# Side-chain swaps in a minibinder against Rof

The target is the transcriptional antiterminator Rof from Pseudomonadota.

Target sequence: MTIPPYTPIPCALYDRFEAAATLKQRLKLGLIQDDGQEVAIRGLPLQFNTQNGVEFGLFEDEHHLRHWIRLDRVKLLD

Starting binder sequence: SNLPLLPFRTALEGFFIVPKDMPQEEQREQLERILRVYVEQGQVSAEDAQAILDALARGGIEAARREAERILAQ

The two are predicted to dock like this:
Amino acid sequence: MTIPPYTPIPCALYDRFEAAATLKQRLKLGLIQDDGQEVAIRGLPLQFNTQNGVEFGLFEDEHHLRHWIRLDRVKLLD
Amino acid sequence: SNLPLLPFRTALEGFFIVPKDMPQEEQREQLERILRVYVEQGQVSAEDAQAILDALARGGIEAARREAERILAQ
């Protein structure tokens, strides 16, 4: 599997994730899969970690599973 | 209606790529949580889920990752 290069997300989007984590607020998220399809979940941001220049967020879904996801594959949906 | 769920491949990839310095006991607990949900949702068989857990016990995280990749390739 080829991992695409990471593209840093806008600071405003990162701030939205951090604010939601502080407020314990679930967000409606569009998650871009490897095949290009988008999966919508309601996720609560919990933690952030950067590994080898790639920013990851830990999001808890409504099944209470926690997923580390590249932040450049996360879209905030209304 | 059912709550949205990430594809099984995506959940496993996230588990195997990011957690570092995690004790094997904690690795097993987190992997069991994932597998239980996906078995309940019908996206992986209980047999395949157990094979992944058995691989973790037998050869650690790398063995579990290889077993998961074998199952996903089916």

All structures and outcomes here are computed, and none is measured by experiment.

## Trial 1: P4F and I34V

With P4F and I34V, the binder is predicted to bind worse than the starting design, which remains the running best. Beforehand, binder loop residue P4 rests against target I41, and I34 in helix 2 grazes target L65. The variant cannot be placed reliably, so the effects of the bulkier ring and the shorter side chain are unresolved.

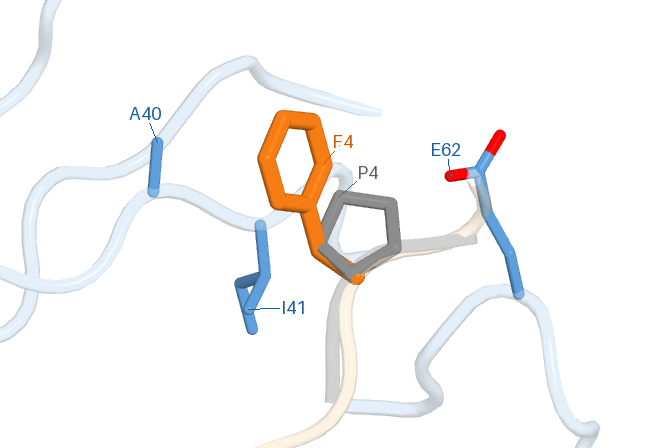
P4F is shown near target A40, I41 and E62, with the old side chain gray, the new one orange and target residues blue. Only one of the repeated predictions is pictured each time, with dashes for its possible hydrogen bonds; the discussion ignores those that don't recur across predictions.

## Trial 2: P19N

The P19N variant's engagement with the target likely strengthens, and it becomes the running best. In binder helix 1, P19 has no stable target contact, and N19 only brushes target W68. Elsewhere, binder L6 gains packing with target I69, binder K20 hydrogen-bonds to target Q51, and binder Q41 meets target H63. Removing the rigid proline may let the helix end settle more favorably.

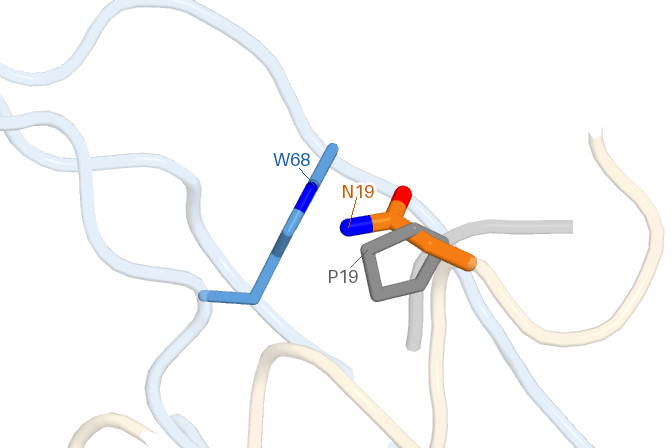
P19N is shown beside target W68.

## Trial 3: V18N, I34V and Q41M

Predicted binding drops sharply with V18N, I34V and Q41M, and the swaps are discarded. In the running best, binder V18 lies against target N49, F56 and W68, while binder I34 skims target L65 and binder Q41 contacts target H63. No dependable pose emerges. A polar asparagine plausibly suits the aromatic patch poorly, but its effect is not isolated.

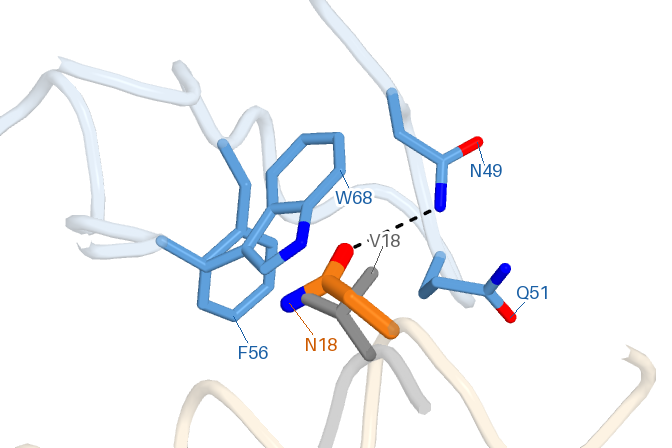
V18N is shown with target N49, Q51, F56 and W68.

## Trial 4: L3R, L6M and K20L

Should the binder carry L3R, L6M and K20L, its affinity is expected to fall, so the running best stands. Binder R3 adds a hydrogen bond to the backbone of target E62, and binder M6 adds target I41 to leucine's partners L31, H67 and I69. However, binder L20 cannot keep lysine's hydrogen bond to target Q51. Binder T10 also loses its bond to target Q33, and binder V18 leaves target F56. These losses may outweigh the gains.

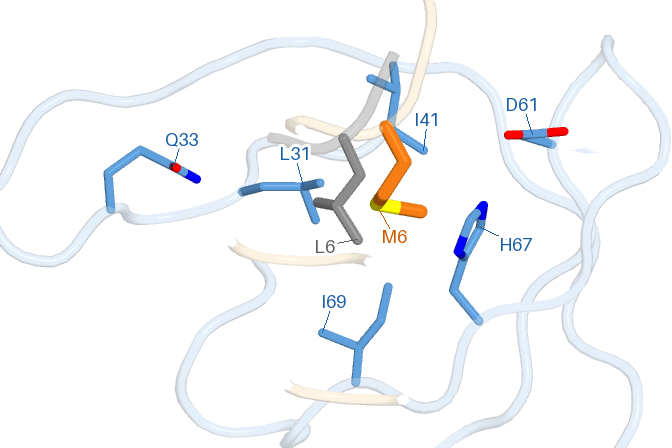
L6M is shown among target L31, Q33, I41, D61, H67 and I69.

## Trial 5: F16Y and E69I

The computed change for F16Y and E69I is a large decrease in binding, and neither is kept. Binder F16 and helix 4 residue E69 both contact target M1, with E69 also hydrogen-bonding to its backbone. An isoleucine side chain cannot form that bond, and tyrosine adds a hydroxyl that needs accommodating. Either could matter, but the variant's placement is too uncertain to tell.

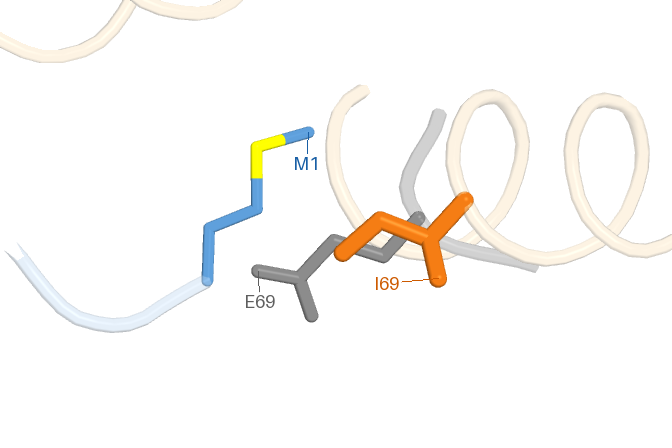
E69I is shown next to target M1.

## Trial 6: R66E

With R66E, the binder is modelled to bind about as well as before, and the running best retains arginine. Neither side chain at this helix 4 position holds a contact with the target, which probably explains why reversing the charge matters so little.

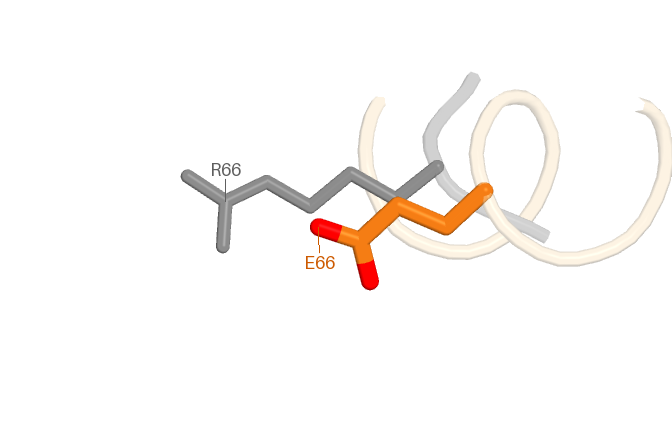
R66E is shown with no target residue close enough to draw.

## Trial 7: G14V, V37Y and E69R

Engagement likely fades greatly with G14V, V37Y and E69R, which are set aside. Before the swaps, binder G14 lies just within reach of target W68, binder V37 sits against target H63 and L65, and binder E69 bonds to target M1. All three replacements are larger, so crowding is a possible cause, although no reliable complex is available to check.

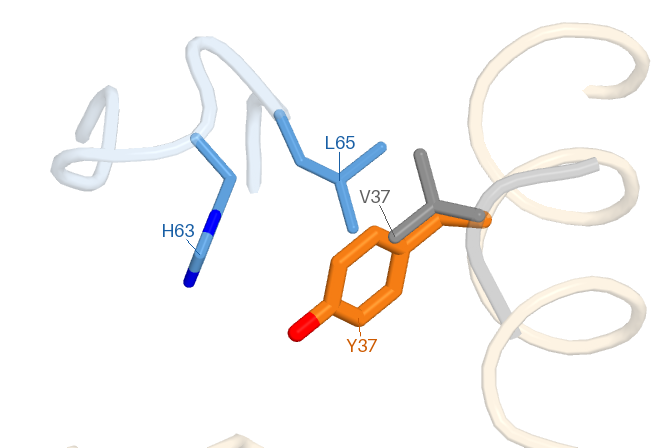
V37Y is shown with target H63 and L65.

## Trial 8: L6P, F15S and Q50R

Predicted binding goes up with L6P, F15S and Q50R, and all three enter the running best. In the binder's opening loop, P6 keeps leucine's contacts with target L31 and H67 and trades I69 for I41 and D61. Binder S15 grazes target W68, where F15 had no lasting contact, and binder position 50 stays off the interface. Binder T10, I17 and R33 gain packing with target I69, Q51 and L65, respectively. Proline may stiffen the loop in a useful shape, but the credit belongs to the set.

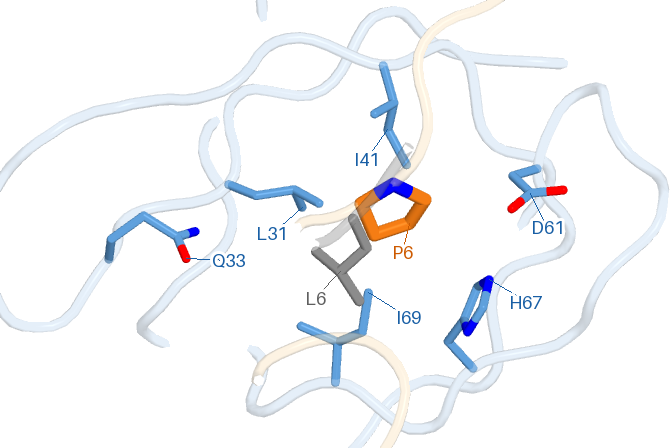
L6P is shown among target L31, Q33, I41, D61, H67 and I69.

## Trial 9: L12I and D21N

If the binder carries L12I and D21N, its affinity is expected to rise, and this variant becomes the running best. Neither position, in helix 1 or the following loop, holds a target contact before or after. Binder I34 gains packing with target H67, while binder L3 loses its backbone hydrogen bond to target H63, and binder R33 and Q41 lose their packing. The contacts do not explain the improvement.

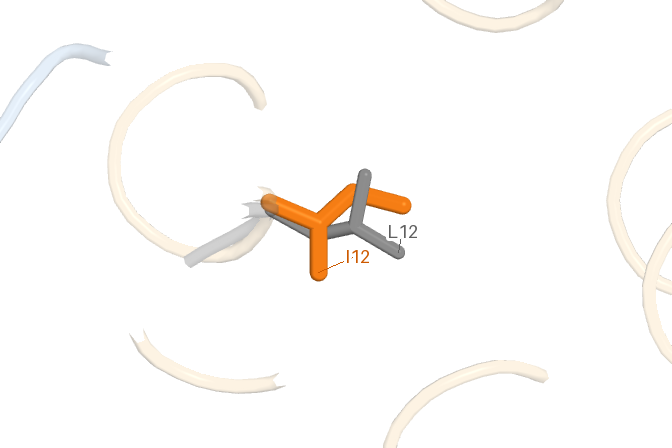
L12I is shown with no target residue near enough to appear.

## Trial 10: R9H, V18M and Y38N

For R9H, V18M and Y38N, the calculation gives a steep decrease in binding, and the running best is unchanged. Binder R9 forms a salt bridge with target D34, which the shorter, mostly neutral histidine only brushes. Binder M18 keeps valine's partners, but binder N38 gives up tyrosine's packing on target L65. Hydrogen bonds from the binder's A11 backbone to target H67 and from binder K20 to target Q51 also disappear. A new salt bridge between binder E13 and target R73 apparently cannot compensate.

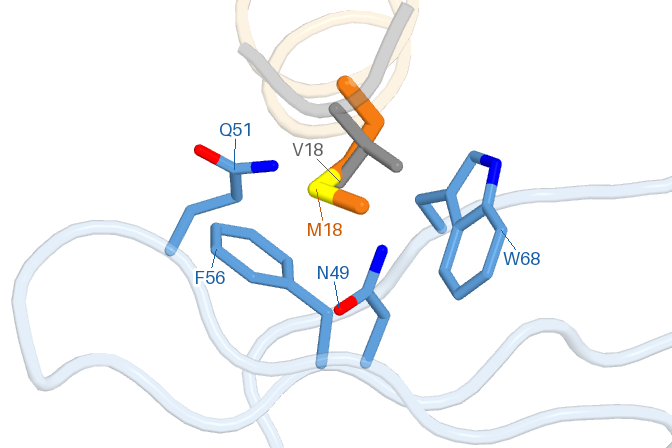
V18M is shown with target N49, Q51, F56 and W68.

## Trial 11: P4A, P7F and R33Y

With P4A, P7F and R33Y, the binder is predicted to bind far worse, and none is carried forward. Binder P4 and R33 touch the target only lightly, whereas binder P7 fits against target Q33 and V39. The variant finds no convincing position. Replacing both prolines could loosen the loop, and phenylalanine may be too large for the site.

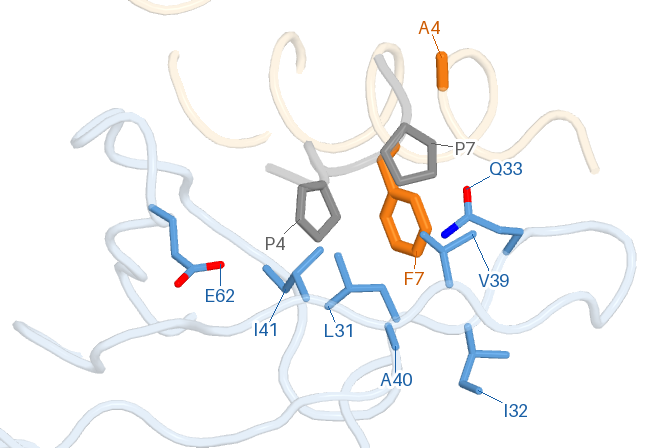
P7F and P4A are shown near target Q33, V39, I41 and E62, with the variant laid onto the earlier design's pose.

## Trial 12: V37A

The V37A variant's hold on the target likely weakens greatly, so valine stays. In binder helix 2, V37 packs against target H63 and L65, while alanine reaches only L65. Target H67 also loses its hydrogen bond with binder A11 and its packing with binder I34. This lone swap suggests that valine's branched side chain helps seat the neighboring interface.

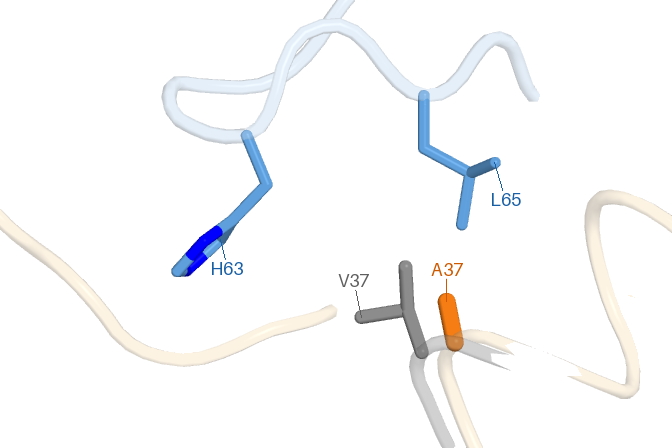
V37A is shown beside target H63 and L65.

## Trial 13: S1D, A11M and K20M

Computed binding goes far down with S1D, A11M and K20M, and the set is dropped. In the running best, binder S1 skims target H63, and binder A11 lies against target H67, hydrogen-bonding through its backbone. Methionine might obstruct that close approach, and at position 20 it cannot replace lysine's bond to target Q51. Without a trustworthy pose, both ideas remain inferences.

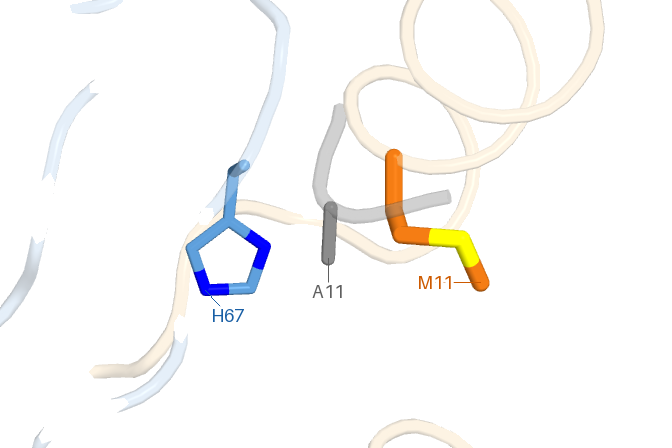
A11M is shown next to target H67.

## Trial 14: P7L, T10V and I17W

Should the binder carry P7L, T10V and I17W, its predicted affinity falls steeply, so these are not adopted. Binder P7 contacts target Q33 and V39, binder T10 hydrogen-bonds to Q33, and binder I17 rests on target Q51 and F56. Valine lacks threonine's hydroxyl, and tryptophan needs much more room than isoleucine. The binder's position becomes uncertain, leaving each swap's share unknown.

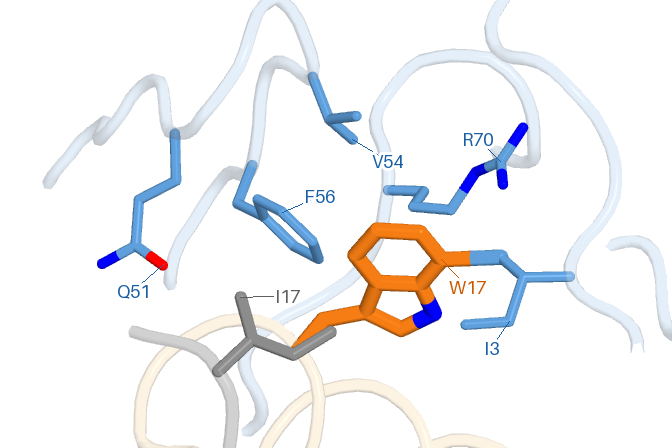
I17W is shown with target I3, Q51, V54, F56 and R70.

## Trial 15: L3A and N19Y

The modelled effect of L3A and N19Y is a large loss of binding, and the running best holds. Binder A3 still contacts target E62 and regains the backbone bond to target H63, while binder Y19, like asparagine, only grazes target W68. However, binder A11, I17 and V18 lose contacts with target H67, Q51 and N49, respectively, and binder E13 approaches the like-charged target D34. Together these suggest that helix 1 shifts unfavorably.

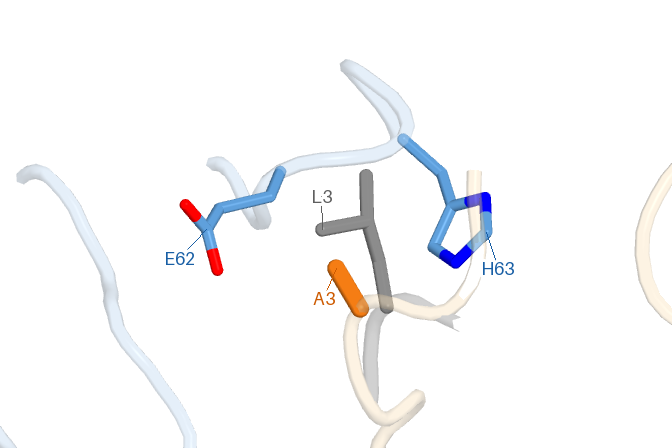
L3A is shown with target E62 and H63.

## Trial 16: L3F and I17K

With L3F and I17K, the binder is expected to bind much worse, and both are discarded. Binder F3 reaches target R42 as well as E62, but binder K17 only skims target Q51 and F56, where isoleucine packs. Binder T10 and A11 lose their hydrogen bonds, and binder E13 again nears target D34. A charged lysine may be a poor partner for the phenylalanine ring, though it is not tested alone.

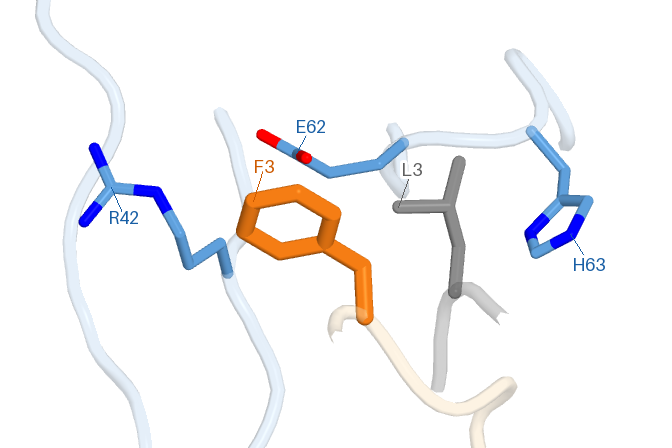
L3F is shown with target R42, E62 and H63.

## Trial 17: N19F

The N19F variant's engagement likely fades sharply, and asparagine is retained. Binder N19 has only a glancing contact with target W68, yet phenylalanine leaves the binder without a credible pose. Together with the N19Y variant, this suggests that an aromatic ring suits this helix end poorly, although the contacts do not show why.

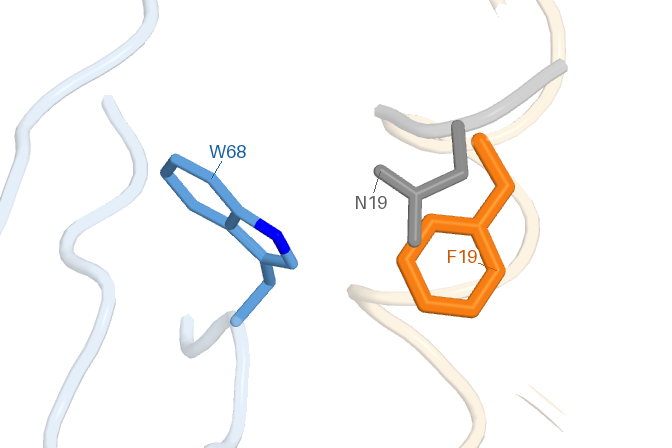
N19F is shown beside target W68.

## The final design

The overall best is the trial 9 design, which carries L6P, L12I, F15S, P19N, D21N and Q50R. It is predicted to bind far better than the start, with a confidently modelled interface.

Final binder sequence: SNLPLPPFRTAIEGSFIVNKNMPQEEQREQLERILRVYVEQGQVSAEDARAILDALARGGIEAARREAERILAQ

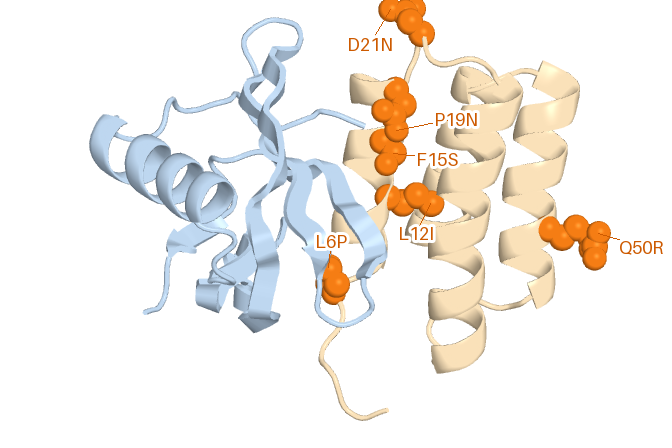
The final complex is shown with the target pale blue, the binder pale orange and side chains that differ from the start as orange spheres.

## What the predictions favor against Rof

The predictions favor compact nonpolar side chains along the target's strands. In the binder's opening loop, P6 covers target L31, I41, D61 and H67, and P7 meets target Q33 and V39. In helix 1, a small A11 sits against target H67, while I17 and V18 cover target F56 and its neighbors. In helix 2, I34, V37 and Y38 pack against the target's H63, L65 and H67 patch.

The favored polar contacts pair binder R9's positive charge with target D34, binder T10's hydroxyl with target Q33, and binder K20's amine with target Q51. Binder position 19 does best with asparagine among the residues tried.

The clearest changes to avoid are shrinking binder V37 to alanine and placing phenylalanine at position 19, each tested alone. With less certainty, the combined swaps argue against adding bulk at binder positions 7, 11 and 17, making 17 or 18 polar, or removing the favored polar contacts.